# Mutational analysis of a minibinder against UspA

The target is the universal stress protein UspA from a bacterium of the Terrabacteria group. Its binding site comprises a strand near the C-terminus, the preceding helix and several nearby basic residues.

Target sequence: MPGIVVGIDGSPNSERALDWAMRQGAALHVPVTVITVHEVAKSYWGHIPVIGPADRPLLDNLHQAAEEMTQKVASRMGNAQPASVSIRAVDGFVVKELVDASQDADMVVVGARGGSGFARLLMGSVSSEVVQHSACPVVIVPHKR

Starting 70-residue minibinder: SNGPSKVFFYDDDGLFIMFNFKTGESVMKLTPDQLEDAEELLEVFEAAPEGERRDMVVDFLRRKIEEYKQ

Here is the predicted structure of the unmutated complex.
């Protein structure tokens, strides 16, 4: 059964998006897949970007962080839970990973903005790019003031 | 060709906007709290590079905010 994909980066806005996705997954009793992406520094040969893989311990740390945030949200939800919850920490480009995951999802959930400062600017670009390219409906959760 | 048919905007009060990219249809009246959320979303999308769906979202949000303020 397809379900809900949610992208998180550890920011408060991404936690709000995760909370929404978890509550909706519980209400619909569908799977929730939580994706967090490590974006390595880009380098170029001509106009072709080159990405290096992340170290395995870094991805394990990101997976653990995403799992902890997800458990924090789940603890606030009482007895109603999604059909399943899966955590994916991957190395790559966040827009590409979310758009790829959208191929087999009912919806993709993202925050309107990302983390602090520079990360907020990048995450704002992510929500717009996901709206541009997702294969399934997109849910955007606004930043709380 | 490829892209979502719909975008949904949710806040703490629930579903506040659904926009259908194929029909241009939308639902919801804004509350005062949702006006602030809509203005923030407009700021985010206006800062993004031009694109067909991005432009539709920007135009849609501008319209809804203006309707509320009238």
């Amino acid at each position: 059964m397809p379900g809900i994909v949610v992208g998180i980066d550890g920011s408060p806005n991404s936690e709000r998006a995760l909370d929404w996705a978890m509550r909706q997954g519980a209400a619909l009793h569908v799977p929730v897949t939580v994706i967090t992406v490590h974006e390595v520094a880009k380098s170029y040969w001509g106009h072709i970007p080159v990405i290096g893989p992340a170290d395995r311990p870094l991805l394990d740390n990101l997976h653990q962080a995403a799992e902890e945030m997800t458990q924090k949200v789940a603890s606030r939800m009482g007895n109603a839970q999604p059909a399943s919850v899966s955590i994916r920490a991957v190395d790559g480009f966040v827009v590409k990973e979310l758009v790829d995951a959208s191929q087999d999802a009912d919806m993709v959930v993202v925050g309107a903005r990302g983390g602090s400062g520079f990360a907020r600017l990048l995450m704002g670009s992510v929500s717009s790019e996901v709206v541009q390219h997702s294969a399934c409906p997109v849910v955007i959760v606004p930043h709380k003031r | 060709s490829n892209g979502p048919s719909k975008v949904f905007f949710y806040d703490d009060d629930g579903l506040f906007i659904m926009f259908n990219f194929k029909t241009g249809e939308s639902v919801m009246k804004l509350t005062p709290d949702q006006l602030e959320d809509a203005e923030e979303l407009l700021e985010v999308f206006e800062a993004a590079p031009e694109g067909e769906r991005r432009d539709m979202v920007v135009d849609f949000l501008r319209r809804k905010i203006e309707e509320y303020k009238q």

The binder's first strand pairs with target Val138 and Ile140, its first helix presents acidic side chains to target Arg113 and Arg145, and its second helix meets target Gln132. All structures and outcomes here are computational predictions, untested by experiment. Each trial mutates the running best, initially the starting design, and only beneficial trials are carried forward.

## 1. D37A, G51S

Binder Asp37 rests against target Pro142, and binder Gly51 grazes target Gln132. The pair of mutations is predicted to be deleterious. The variant has no reliable binding mode, leaving the cause unresolved.

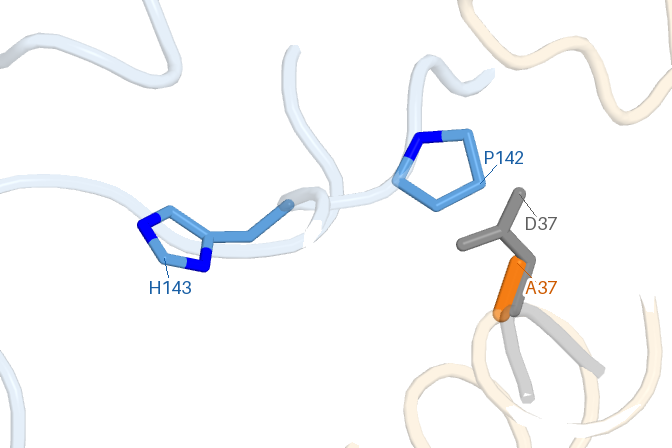
D37A near target Pro142 and His143, with the old side chain gray, the new one orange and target residues blue. The close-ups each come from a single predicted structure, whose polar contacts are dashed; the description keeps to bonds found in a majority of the models.

## 2. F9Y, D12E, E40N

Binder Phe9 contacts target Ile140, while binder Asp12 and Glu40 form salt bridges with target Arg16/Lys144 and Arg113/Arg145, respectively. The variant is predicted to bind more weakly. Its placement is uncertain, though losing the charge at position 40 may contribute.

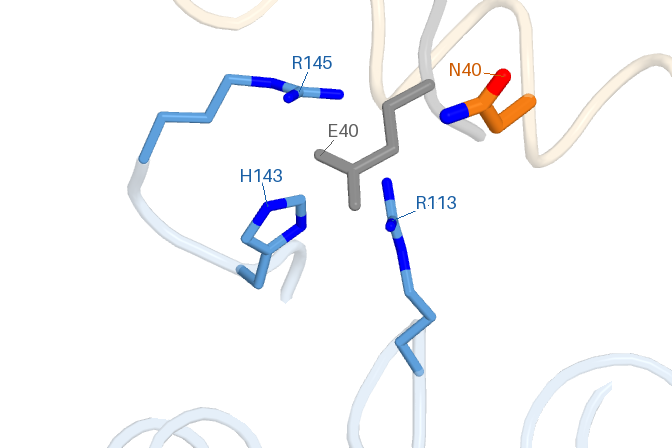
E40N with target Arg113, His143 and Arg145.

## 3. E43A

Glu43, in the binder's first helix, forms a salt bridge with target Arg113. Alanine is predicted to be deleterious. It makes no consistent target contact, suggesting that the ion pair is useful.

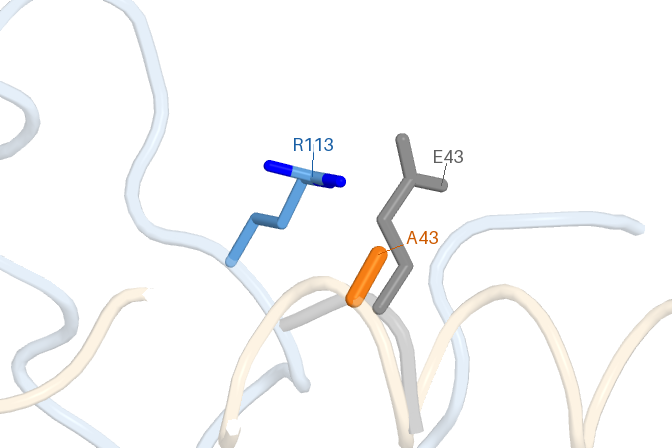
E43A beside target Arg113.

## 4. E43K, F45M, R53L

Binder Glu43 pairs with target Arg113, binder Phe45 covers target Ser128, Val131 and Ile140, and binder Arg53 engages target Gln132. Much weaker binding is predicted. No dependable pose emerges; charge repulsion and lost aromatic packing are both plausible causes.

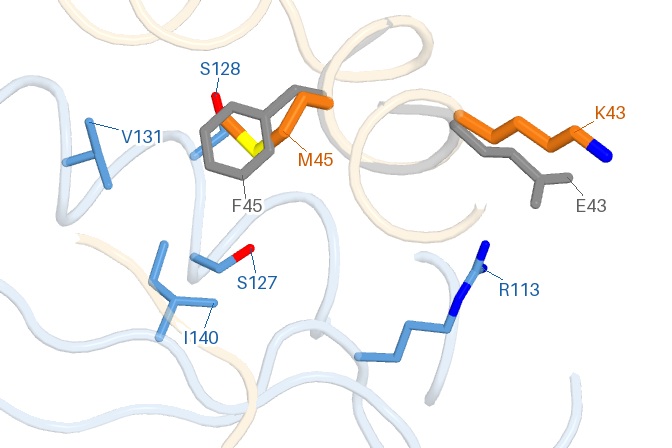
F45M and E43K, overlaid on the earlier pose, with target Arg113, Ser127, Ser128, Val131 and Ile140.

## 5. K6V, L41M, R54S

Binder Lys6 and Arg54 hydrogen-bond through their backbones to target Val138 and Gln132, respectively, and binder Leu41 touches target Pro142. The combination is predicted to be strongly deleterious. The complex is too uncertain to implicate any one mutation.

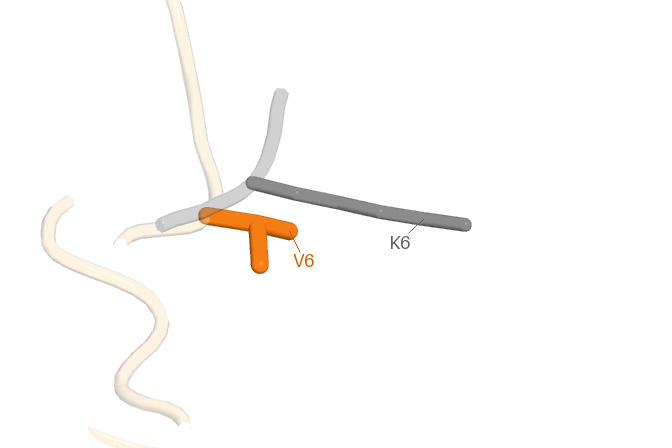
K6V, with no target residue near enough to be drawn.

## 6. K6T, E40Q

The backbone of binder Lys6 pairs with target Val138, and binder Glu40 bridges target Arg113 and Arg145. Predicted binding weakens. Thr6 only brushes the target strand, while Gln40 contacts target Pro142 and hydrogen-bonds to the target His143 backbone. These contacts, and new hydrogen bonds from binder Arg53, apparently fail to offset the lost salt bridges and strand bond.

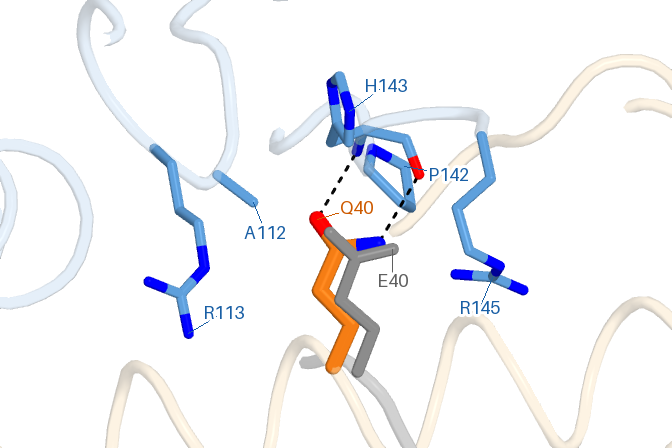
E40Q with target Ala112, Arg113, Pro142, His143 and Arg145.

## 7. D11H, D12L, F21W

These mutations fall in binder loops, where Asp11 skims target Arg16 and Pro142, Asp12 pairs with target Arg16 and Lys144, and Phe21 touches target Val131. Together they are predicted to be deleterious. The pose is unreliable, but removing two acids beside basic residues may be costly.

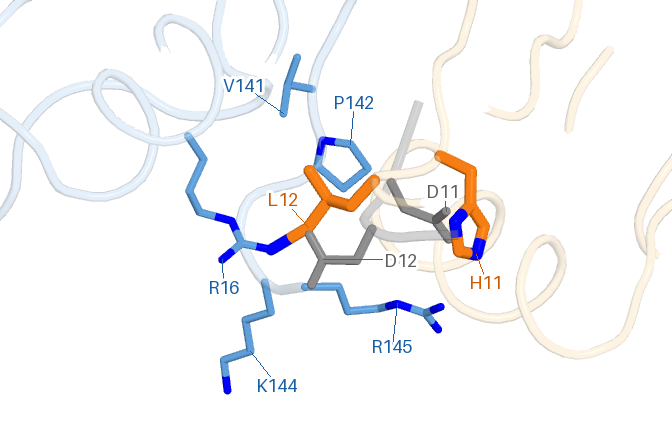
D12L and D11H with target Arg16, Val141, Pro142, Lys144 and Arg145.

## 8. D12A

Binder Asp12, the partner of target Arg16 and Lys144, now changes alone. The variant is predicted to bind more weakly. Ala12 holds no stable contact, and binder Lys6 loses its bond to target Val138. The carboxylate probably helps anchor the paired strand.

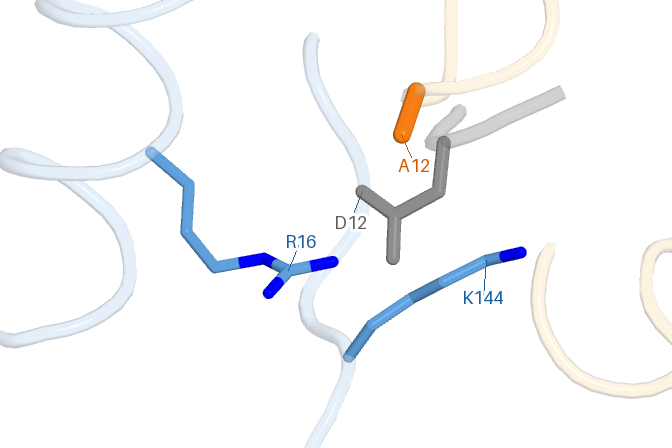
D12A with target Arg16 and Lys144.

## 9. E39A, L41F, R53E

In the binder's helices, Glu39 has no regular partner, Leu41 meets target Pro142 and Arg53 engages target Gln132. The set is predicted to be strongly deleterious. Without a trustworthy pose, crowding by Phe41 and charge reversal at position 53 remain conjectures.

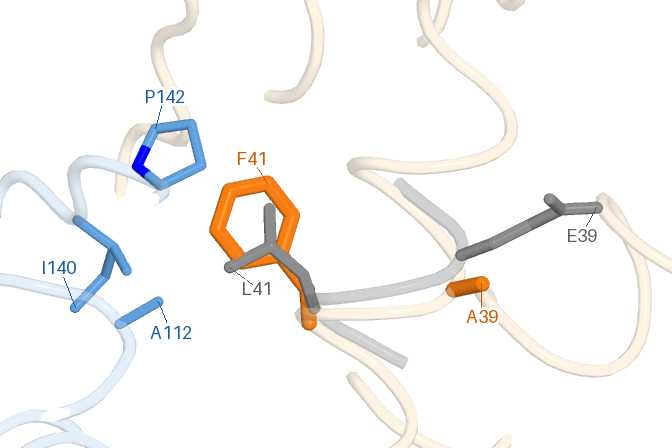
L41F and E39A with target Ala112, Ile140 and Pro142.

## 10. D37Y

Asp37, in the binder's first helix, lies against target Pro142. Tyrosine is predicted to be neutral and is not retained. It keeps that contact and reaches target Lys144, so the position seems to accommodate a ring without net gain.

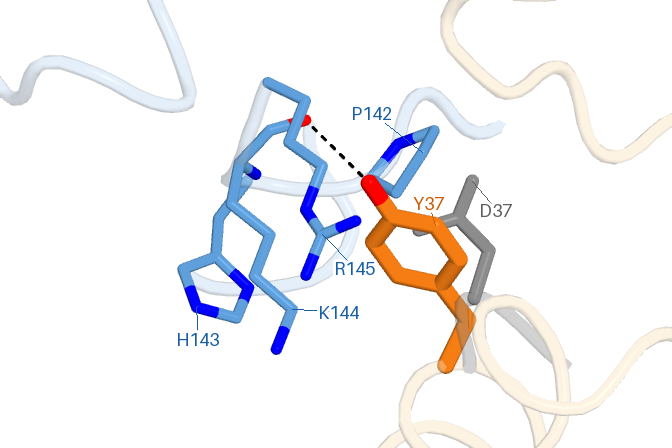
D37Y with target Pro142, His143, Lys144 and Arg145.

## 11. E40K

This mutation reverses the charge of binder Glu40, which pairs with target Arg113 and Arg145. Far weaker binding is predicted. The binder cannot be placed reliably, and repulsion between lysine and the arginines is a likely reason.

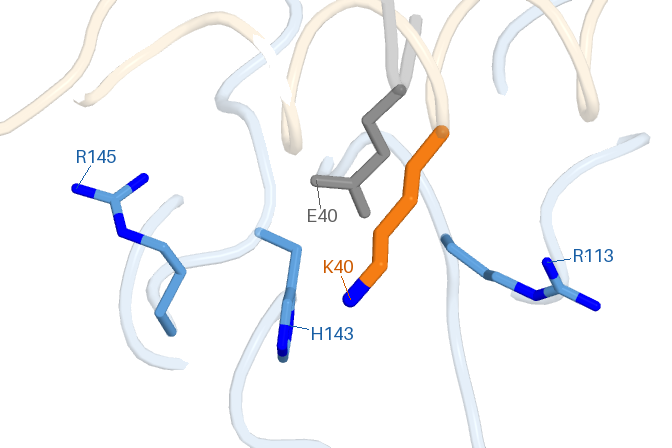
E40K with target Arg113, His143 and Arg145.

## 12. N2Y, E36Q, R54L

Binder Asn2 and Glu36 lightly touch target Gln132 and Arg145, respectively, and the binder Arg54 backbone bonds to target Gln132. The trial is predicted to be neutral. Leu54 preserves that bond and lies against target Ser128, Val131 and Gln132, while Tyr2 and Gln36 make little contact. Packing lost at binder Pro4 and Val7 may cancel any gain.

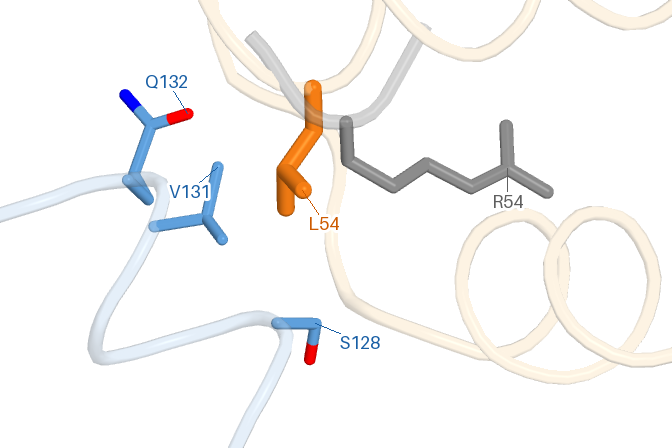
R54L with target Ser128, Val131 and Gln132.

## 13. S5P, F8L, N20D

Binder Phe8 makes backbone hydrogen bonds with target Val138 and Ile140 and touches target Val139; binder Ser5 and Asn20 lack persistent contacts. The variant is predicted to bind more tightly and becomes the running best. Leu8 keeps the same interactions, Pro5 grazes target Ser134, Cys136 and Pro137, and Asp20 remains unengaged. Binder Arg53 gains hydrogen bonds to the target backbone at Val131 and Ser134. Proline may stiffen the approach to the strand, but no mutation can be credited individually.

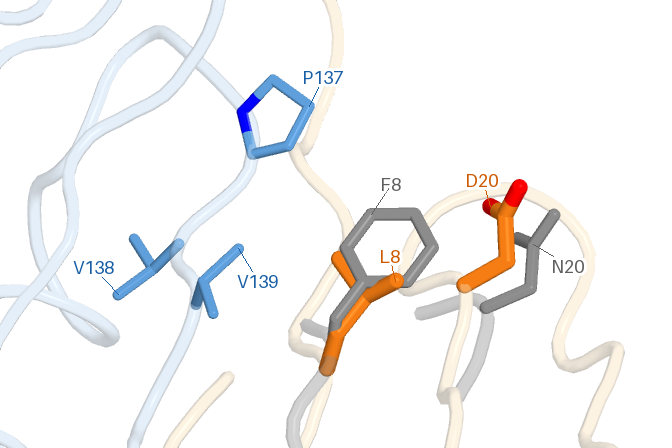
F8L and N20D with target Pro137, Val138 and Val139.

## 14. E36M, R54P

Binder Glu36 now forms a salt bridge and a backbone hydrogen bond with target Arg145, while binder Arg54 still bonds to target Gln132. These mutations are predicted to be strongly deleterious. The pose is doubtful; proline, which lacks an amide hydrogen, may disrupt the second helix or its backbone bond.

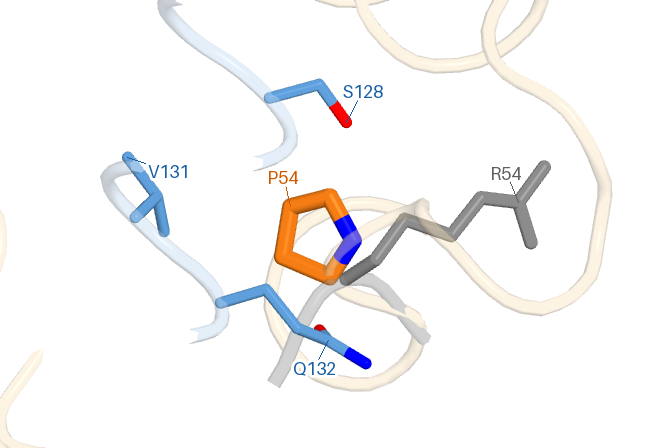
R54P with target Ser128, Val131 and Gln132.

## 15. I17G

Ile17, in the binder's second strand, has no sustained contact with the target. Glycine is predicted to be strongly beneficial and is carried forward. Gly17 also lacks such contact, so the interface contacts do not explain the result. An effect on the binder's own fold is possible.

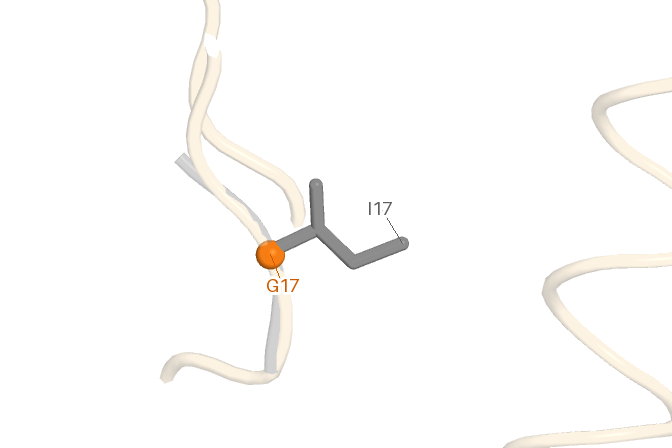
I17G, with no target residue near enough to be drawn.

## 16. F9V, F21W

Binder Phe9 and Phe21 rest on target Ile140 and Val131, respectively. The variant is predicted to bind much more weakly. No reliable complex results. Shrinking one side chain while enlarging the other may spoil the fit to this hydrophobic patch.

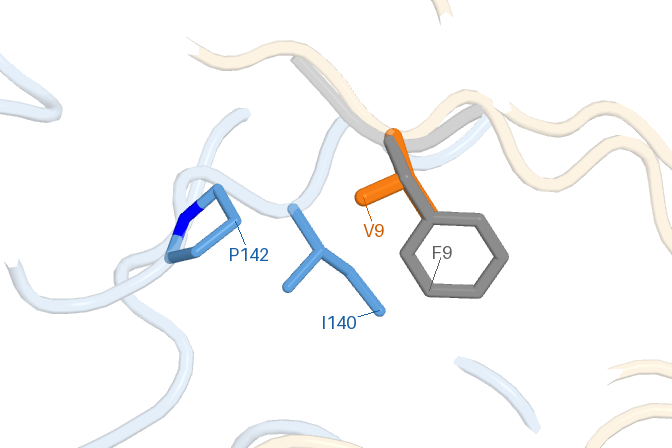
F9V with target Ile140 and Pro142.

## 17. D37L, E40Y, R53T

On the binder, Asp37 touches target Pro142, Glu40 pairs with target Arg113, and Arg53 engages target Val131 and Gln132. The combination is predicted to be deleterious. Leu37 extends to target His143 and Lys144, Tyr40 leans on target Ala112 and Arg113, and Thr53 retains the old packing. However, the salt bridges from binder positions 40 and 43 disappear, as do the backbone bonds from 53 and 54. Packing appears to substitute poorly for these polar interactions.

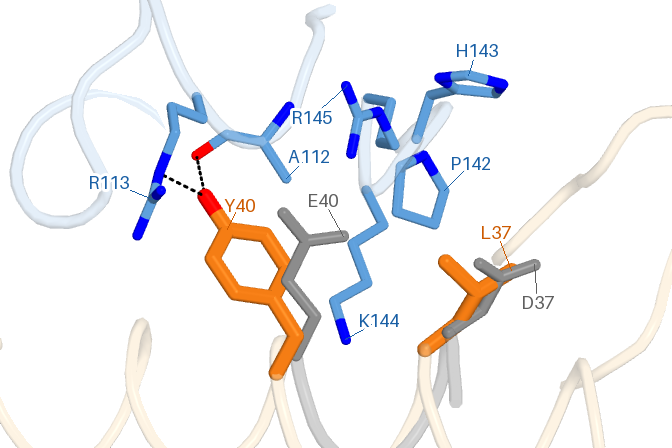
E40Y and D37L with target Ala112, Arg113, Pro142, His143, Lys144 and Arg145.

## 18. Q34R, V44I

In the binder's first helix, Gln34 has no stable partner and Val44 contacts target Arg113 and Gly124. The pair is predicted to be beneficial and joins the running best. Ile44 sits against target Ala112 and Arg113, whereas Arg34 stays unengaged. The extra carbon of isoleucine may improve the fit, although its effect is not isolated.

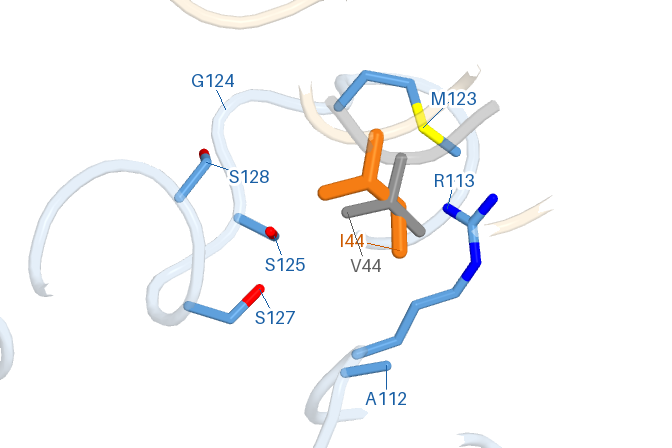
V44I with target Ala112, Arg113, Met123, Gly124, Ser125, Ser127 and Ser128.

## 19. E36K

Binder Glu36 holds target Arg145 through packing, a backbone hydrogen bond and a salt bridge. Charge reversal is predicted to be neutral, leaving the running best unchanged. Lys36 loses only the salt bridge, which therefore seems dispensable.

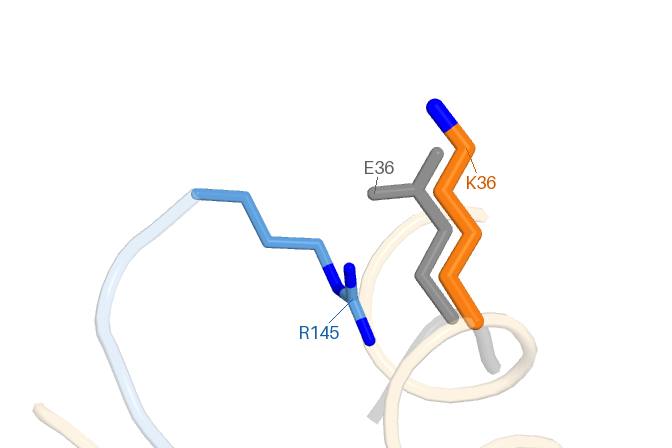
E36K beside target Arg145.

## Final design and target preferences

The overall best design, from trial 18, carries S5P, F8L, I17G, N20D, Q34R and V44I. It is predicted to bind much more tightly than the starting design, with a confidently modelled interface.

Final sequence: SNGPPKVLFYDDDGLFGMFDFKTGESVMKLTPDRLEDAEELLEIFEAAPEGERRDMVVDFLRRKIEEYKQ

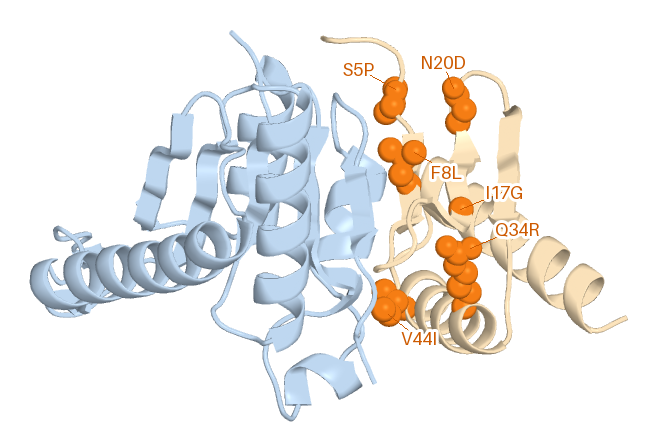
The final complex, with the target pale blue, the binder pale orange and mutated side chains as orange spheres.

The predictions favor a binder strand whose positions 6, 8 and 10 pair with the backbone of target Val138 and Ile140. Hydrophobic side chains flank it: binder Val7, Phe9, Phe21 and Phe45 cover target Val131 and Ile140, while binder Leu8 and Tyr10 cover target Val139. A branched aliphatic residue at binder position 44 suits target Ala112 and Arg113.

The clearest side-chain preferences at the interface are for acids: binder Asp12 facing target Arg16, and binder Glu40 and Glu43 facing target Arg113, with Glu40 also reaching target Arg145. Binder positions 36 and 37 appear more tolerant. Combined mutations suggest keeping binder Arg53 and the backbone bond from position 54 to target Gln132. Glycine is strongly favored over isoleucine at binder position 17, for reasons the contacts do not reveal.

The predictions disfavor neutralizing any of the three key acids, and especially placing lysine at binder position 40. Less certainly, because these changes occur only in combination, they also disfavor proline at position 54 and replacement of binder Lys6, Phe9, Phe21, Leu41 or Phe45.